Q: What is the target, and where does the binder sit on it?

A: It is an iron-containing redox enzyme family protein from a Chloroflexota bacterium. A 63-residue helical minibinder is modelled against a mostly helical site that mixes hydrophobic and polar side chains. Structures and outcomes here are all computed predictions, with nothing measured in a lab.

Q: Here is the target: MSTDAPAQRFVDEVINDIIEPGVERLLESRYFADLRAGTLTKRRMQGFAIQHYRHNMAILKGFALLAVQAAPRNDLFRVYAGGLNEEITHPDMCKKFGFALGLNDDDFENALPAYGCLAHTAACLHDMYLATPAQMRANALSNETMVQRYSTEFDNHLRSYGIPEEAMEFFVVHKGADIEHTERAANAIAQLAVTDEEQERVRAVCRNMAKFKLGKFESIYDEYA

And here is the starting binder: MKIDLDNPDDRKKLAAIMAKALDKAREEGMSPEEYREELAKYLKDFGADDEDVEEVFKFLKEY

Predicted starting complex, target first:
């Protein structure tokens, strides 16, 4: 299936002008600056483990609920059922990282959401439940790109903090995000967002996701001081 | 008996089976391989044969 030149130009614009600058701002933020400098505290690393675990659990719940509702619509069902299947063990990867940092199960089970982490998760659930298919794919493209990029940062730097290889699974898995999956999301956006109105909705989702992801890490930085 | 992923009723059955497997994976902290084995067991309990199970996993991975 080929994408015509205007549709490809729109998707390229979203990636280059919105998603990539958002990635750059995230990786230049305090959390990642400290990570690269070797000065990120153990507590702030624990914060990522705890807060991302909570995010994973909420998103799994979202996928499960939406897969049942999406059964009549094969394309949406694939997204939610496939997403559930792919993500079902990811909360345990967060726990493996946190256990290496001295956390226990109660630390994960009893944690309250940080403000920016709750906001990011709520926005993801909104885009899954209340948004158009193009907006949902835009959310996925934006978040998957950012997770791949920051997982690469973690993978490049965490071992110098003494994190053992068996605790690195989350980052190793997510730095190797399937390029085919991001290409599929990009192609789907090109096919679904054909009107100016839908294209602007896609841009807004990606702009918002950049801000929400930055806010997540800023909140972890501040609350796990 | 057979799972036909072009049939909406069978997709609903698959989602219910996956939700059940999710509950168990949460309770036991399953690895990806352990989860897939449990999902396959639940599918077979509902009448899937090995070919059906393979088709379900191909379906789930293609997205």
């Amino acid at each position: 299936m080929s994408t015509d030149a205007p549709a490809q130009r729109f998707v390229d614009e979203v990636i280059n002008d919105i998603i990539e600058p958002g990635v750059e701002r995230l990786l230049e933020s305090r959390y990642f600056a400290d990570l690269r400098a070797g000065t990120l505290t153990k507590r702030r690393m624990q914060g990522f483990a705890i807060q991302h675990y909570r995010h994973n659990m909420a998103i799994l719940k979202g996928f499960a609920l939406l897969a049942v509702q999406a059964a009549p619509r094969n394309d949406l069902f694939r997204v939610y059922a496939g997403g559930l299947n792919e993500e079902i063990t990811h909360p345990d990867m967060c726990k493996k990282f946190g256990f290496a940092l001295g956390l226990n199960d109660d630390d994960f089970e009893n944690a309250l959401p940080a403000y920016g982490c709750l906001a990011h998760t709520a926005a993801c659930l909104h885009d899954m439940y209340l948004a158009t298919p193009a907006q949902m794919r835009a959310n996925a493209l934006s978040n998957e790109t950012m997770v791949q990029r920051y997982s690469t940062e973690f993978d490049n730097h965490l071992r110098s903090y003494g994190i053992p290889e068996e605790a690195m699974e989350f980052f190793v898995v997510h730095k190797g995000a399937d390029i085919e999956h991001t290409e599929r999301a990009a192609n789907a956006i090109a096919q679904l967002a054909v009107t100016d109105e839908e294209q602007e909705r896609v841009r807004a989702v990606c702009r918002n996701m950049a801000k929400f992801k930055l806010g997540k890490f800023e909140s972890i930085y501040d609350e796990y001081a | 008996m057979k799972i036909d992923l072009d049939n909406p009723d069978d997709r609903k059955k698959l989602a219910a089976i996956m939700a059940k497997a999710l509950d168990k994976a949460r309770e036991e902290g399953m690895s990806p391989e352990e989860y897939r084995e449990e999902l396959a067991k639940y599918l077979k309990d509902f009448g899937a044969d090995d070919e059906d199970v393979e088709e379900v996993f191909k379906f789930l991975k293609e997205y």

In the first step, true or false: p.Met18Phe with p.Lys61Pro weakens predicted binding?

A: True, it is predicted to weaken, so both are dropped. Binder Met18, in helix 1, rests against target Ala81 and Leu84, while binder Lys61, in helix 3, has no steady partner on the target. The variant cannot be placed reliably. A rigid ring may not fit where flexible methionine does, or proline may disturb the helix, but the step cannot separate these effects.

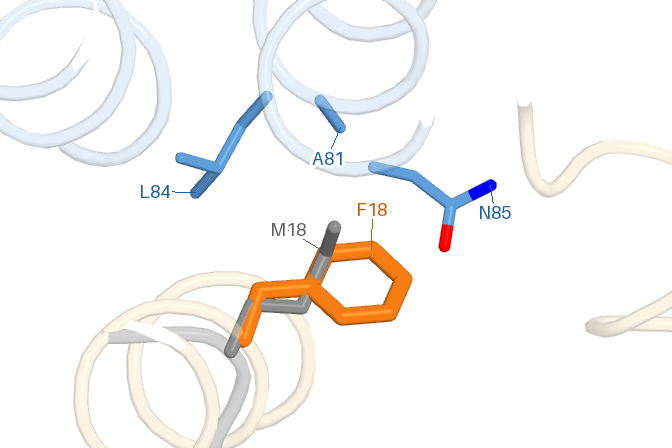
The p.Met18Phe variant is overlaid on the earlier pose, with the old side chain gray, the new one orange, and target Ala81, Leu84 and Asn85 blue. Dashes in these pictures mark polar contacts in a single prediction; the text follows the consensus of the predictions, so the two can differ.

Q: If p.Pro8Ser goes into the binder, is the complex more or less stable?

A: About equally stable in the prediction, so the starting design stays. Binder Pro8, in helix 1, touches Pro72 in a target loop. Where serine sits is uncertain, so the contacts do not explain the tie.

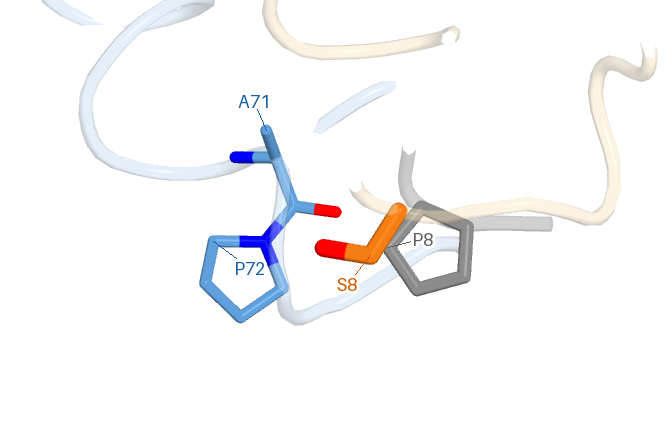
Binder p.Pro8Ser is shown beside target Ala71 and Pro72.

Q: Does p.Arg11Tyr with p.Leu60Ile help or hurt?

A: It hurts predicted binding, and neither is kept. Binder Arg11, in helix 1, hydrogen-bonds to the backbone of target Ala71 and lies against that residue, Asn74 and Phe77. Binder Leu60, in helix 3, meets target Ala81 and Asn85. No dependable arrangement emerges for the variant, and either mutation could be responsible.

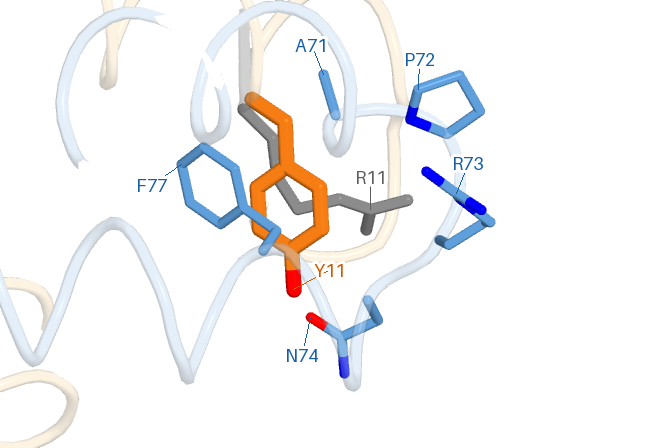
Binder p.Arg11Tyr is overlaid on the earlier pose near target Ala71, Asn74 and Phe77.

Q: True or false: p.Arg11Ile alone makes a weaker binder in the model?

A: True, predicted binding weakens, and arginine stays. The new contacts are unresolved, but isoleucine's short, branched side chain cannot donate a hydrogen bond, so losing the link to target Ala71 is a plausible cause.

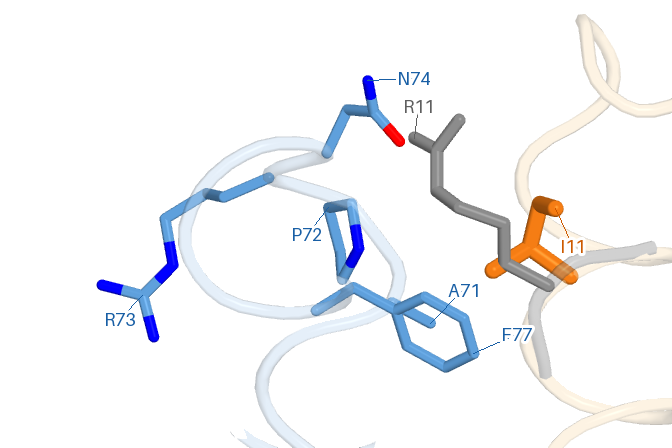
Binder p.Arg11Ile appears with target Ala71, Asn74 and Phe77.

Q: With p.Met18Pro, is the complex more or less stable?

A: Less stable, the model predicts, so methionine remains. The variant has no trustworthy placement. Proline lacks methionine's reach toward target Ala81 and Leu84, and with no backbone amide hydrogen it probably disrupts helix 1 as well.

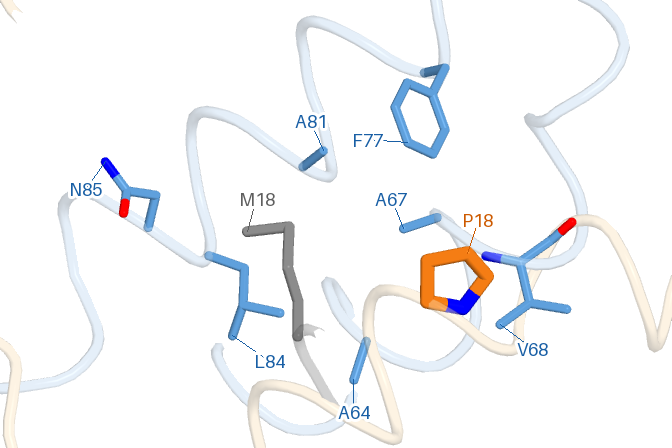
Binder p.Met18Pro is overlaid on the earlier pose near target Phe77, Ala81 and Leu84.

Q: Does p.Tyr63His help or hurt?

A: It helps predicted binding and gives the best design so far. At the binder's tail, Tyr63 lies against target Arg78 and Val79. Histidine keeps the Arg78 contact, trades Val79 for Gly82 and Glu86, and hydrogen-bonds to Glu86. Its smaller ring, with a nitrogen that can donate to a carboxylate, seems to suit this polar patch. Elsewhere, binder Lys12 gains contact with target Val68.

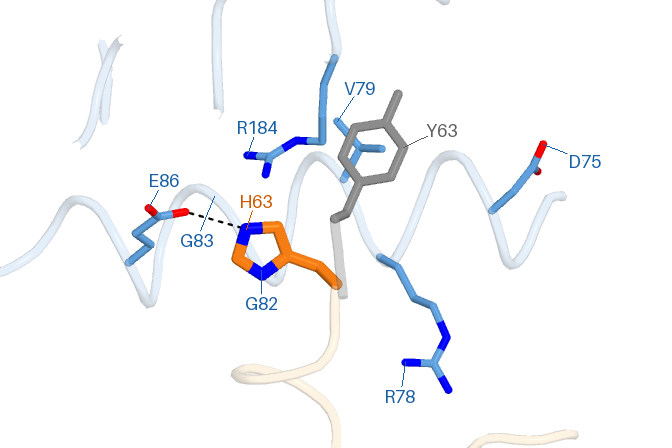
Binder p.Tyr63His is shown among target Arg78, Val79, Gly82 and Glu86.

Q: With His63 carried forward, true or false: p.Phe59Lys weakens predicted binding?

A: True, it is expected to weaken, so phenylalanine is retained. Binder Phe59, in helix 3, leans on target Phe77 and Arg78. Lysine's contacts are uncertain, but it removes a broad nonpolar face and may bring positive charge too near that arginine.

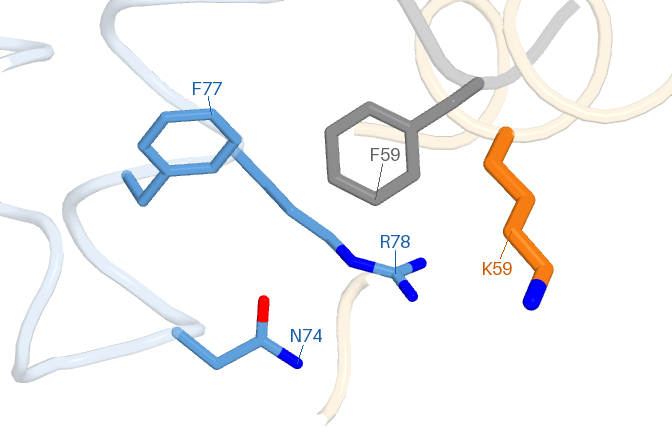
Binder p.Phe59Lys appears beside target Asn74, Phe77 and Arg78.

Q: If p.Leu60Ile goes in by itself, is the complex more or less stable?

A: Far less stable in the prediction, and it is discarded. Binder Leu60 fits against target Ala81 and Asn85, whereas the variant finds no convincing fit. Isoleucine is the same size but branches nearer the backbone, so shape, or leucine's greater preference for helices, probably matters here.

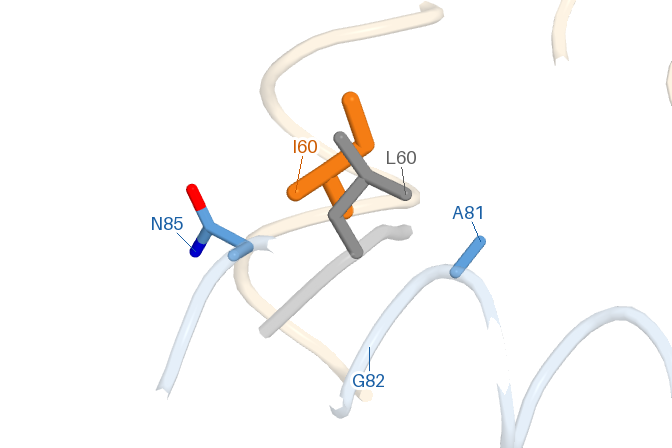
Binder p.Leu60Ile is shown with target Ala81, Gly82 and Asn85.

Q: Does p.Arg11Tyr with p.Pro32Gln help or hurt?

A: It hurts predicted binding badly, and both are left out. Beforehand, binder Arg11 bonds to the backbone of target Ala71, and binder Pro32, in helix 2, touches target Ile88 and Thr89. Afterward the interface is unclear. Losing arginine is a reasonable suspect, given p.Arg11Ile, but glutamine's share is unknown.

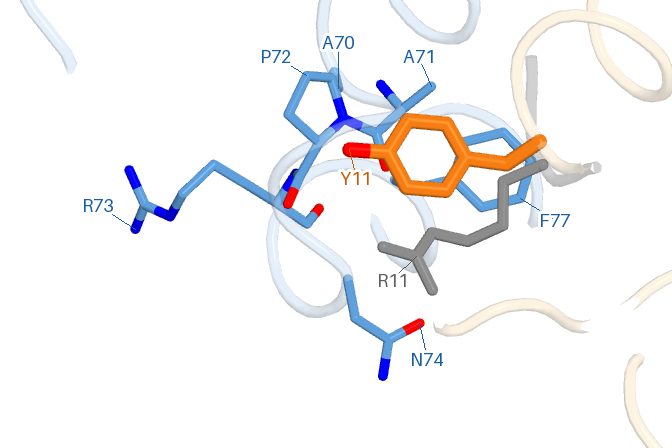
Binder p.Arg11Tyr is superimposed on the earlier pose beside target Ala70 through Asn74 and Phe77.

Q: True or false: p.Leu14Thr with p.Leu22His makes a weaker binder in the model?

A: True, it is predicted to be far weaker, so both helix 1 leucines stay. Binder Leu14 contacts target Phe77, and binder Leu22 contacts target Leu60 and Lys61. The replacements cannot be located with confidence. Both are more polar and may spoil the helix's hydrophobic face, though neither is tested alone.

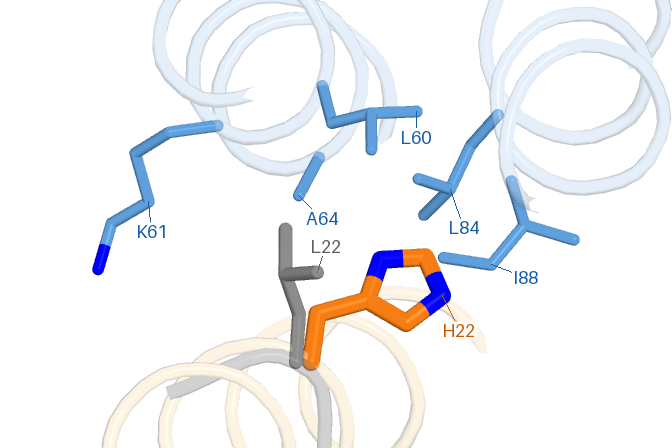
Binder p.Leu22His is overlaid on the earlier pose near target Leu60, Lys61 and Leu84.

Q: With p.Arg11Ser, is the complex more or less stable?

A: Much less stable, as computed, and it is not adopted. No reliable geometry results. Serine can form hydrogen bonds, but is probably too short to reach the backbone of target Ala71 or cover Phe77 as arginine does.

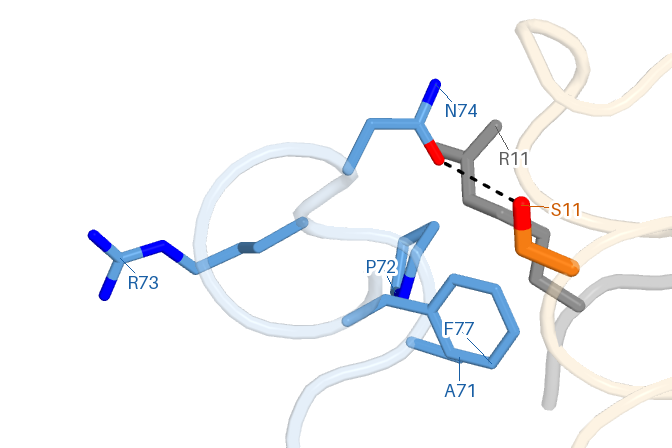
Binder p.Arg11Ser appears near target Ala71, Asn74 and Phe77.

Q: Does p.Arg11Gln help or hurt?

A: It greatly hurts predicted binding, so arginine stays again. Glutamine is longer than serine and also donates hydrogen bonds, yet its placement is just as unsettled. The contacts around target Ala71 may need arginine's full reach and flat, charged tip.

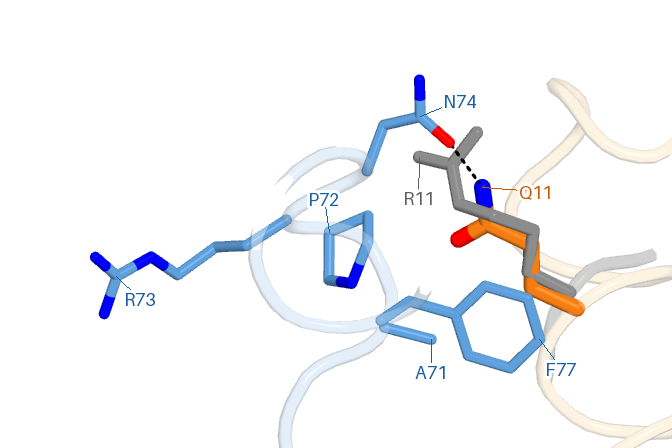
Binder p.Arg11Gln is shown with target Ala71, Pro72, Asn74 and Phe77.

Q: True or false: p.Leu14Asp with p.Leu60Ile weakens predicted binding?

A: True, the predicted loss is large, and neither is kept. The new contacts are unknown. Aspartate would put a charge where binder Leu14 meets target Phe77, which is probably costly. However, p.Leu60Ile, facing target Ala81 and Asn85, already does great harm alone, so aspartate's effect cannot be read from this step.

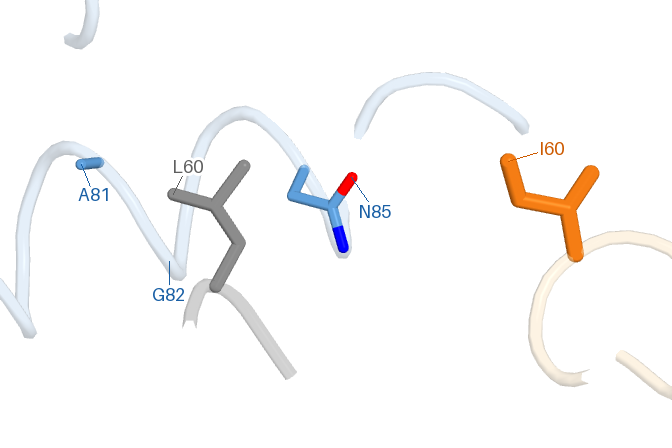
Binder p.Leu60Ile is overlaid on the earlier pose beside target Ala81, Gly82 and Asn85.

Q: If p.Pro32Gly goes in, is the complex more or less stable?

A: Far more stable in the prediction, making this the best design so far. Proline's contacts with target Ile88 and Thr89 give way to a hydrogen bond from the glycine backbone to target Asp92. Binder Arg36 also gains a hydrogen bond to target Asn85. Glycine has the amide hydrogen that proline lacks, and its small size may let helix 2 settle closer.

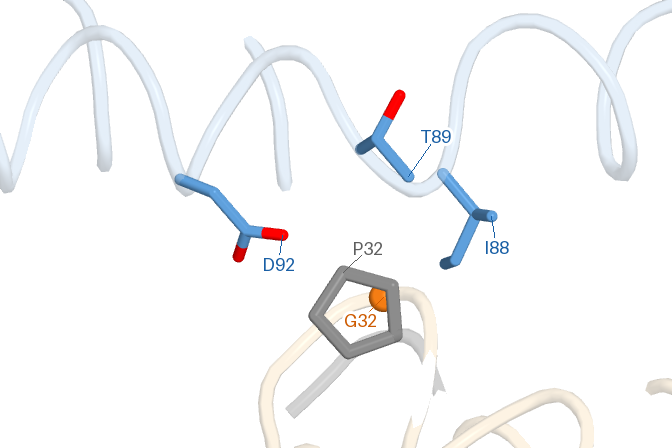
Binder p.Pro32Gly appears with target Ile88, Thr89 and Asp92.

Q: With Gly32 and His63 in place, does p.Arg11Tyr help or hurt?

A: It sharply hurts predicted binding and is rejected. Tyrosine still lies against target Ala71, Asn74 and Phe77, but hydrogen-bonds to Asn74 instead of the Ala71 backbone. Binder Arg26 and Glu62 gain hydrogen bonds to target Met57 and Arg78, respectively. Meanwhile, binder Lys12, Ala15 and Leu22 lose their respective contacts with target Val68, Phe77 and Leu60. The ring may shift helix 1, costing packing that the new bonds do not repay.

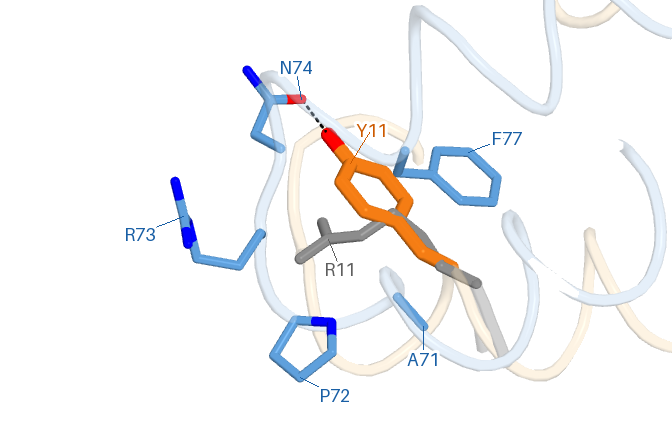
Binder p.Arg11Tyr is shown against target Ala71, Asn74 and Phe77.

Q: True or false: p.Ala16Ile with p.Arg26Met makes a weaker binder in the model?

A: False, it is predicted to be stronger, and both helix 1 mutations are kept. Binder position 16 only grazes target Val68, before and after. Binder Arg26 touches target Met57 but sits near the like-charged Arg54, whereas methionine meets target Met57 and Lys61 without that charge. Binder Leu22 gains contact with target Leu84, although binder Asp23 loses a salt bridge to target Lys61. Reduced repulsion and better packing could explain the gain, but neither mutation is isolated.

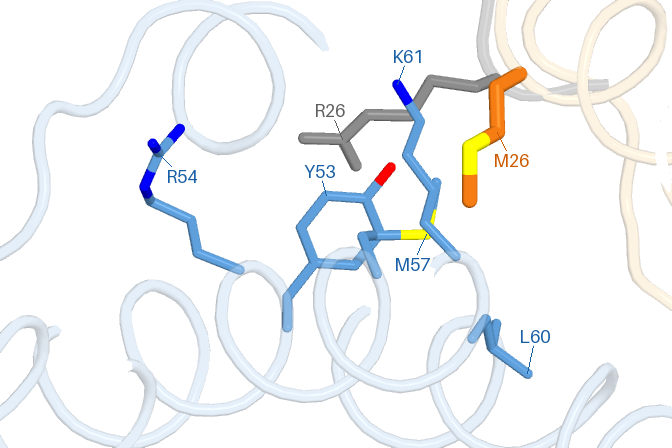
Binder p.Arg26Met appears among target Arg54, Met57 and Lys61.

Q: Which design is best overall?

A: The one carrying p.Ala16Ile, p.Arg26Met, p.Pro32Gly and p.Tyr63His. Its interface is confidently modelled, and its predicted binding is far better than at the start. Its sequence is: MKIDLDNPDDRKKLAIIMAKALDKAMEEGMSGEEYREELAKYLKDFGADDEDVEEVFKFLKEH

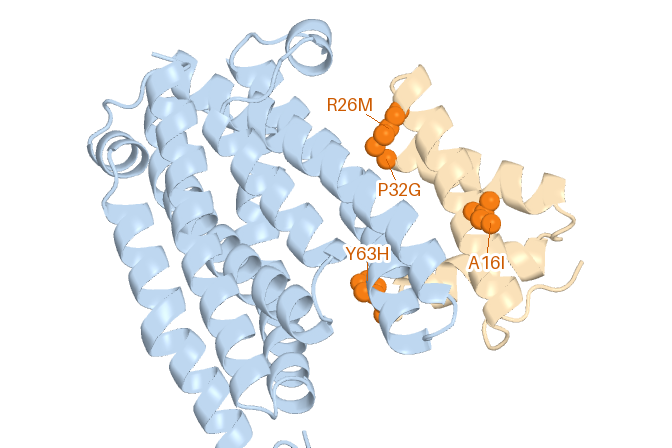
The final complex shows the target in pale blue and the binder in pale orange, with side chains that differ from the start as orange spheres.

Q: What does this target want from a binder?

A: The predictions favor arginine at binder position 11, reaching the backbone of target Ala71 and Pro72. They favor a nonpolar helix 1 face of Leu14, Ala15, Met18, Leu22 and Met26, spanning target Phe77, Leu84 and Met57, though that evidence comes mostly from contacts and paired mutations. Helix 3 does best with aromatic Phe59 against target Phe77 and Arg78, and with leucine at 60. Polar links complete the interface: the binder's Gly32 backbone to target Asp92, binder Arg36 to target Asn85, and binder His63 to target Glu86.

In the binder, the predictions argue against tyrosine, isoleucine, serine or glutamine at 11, proline at 18, lysine at 59, isoleucine at 60 and, less certainly, polar side chains at 14 and 22.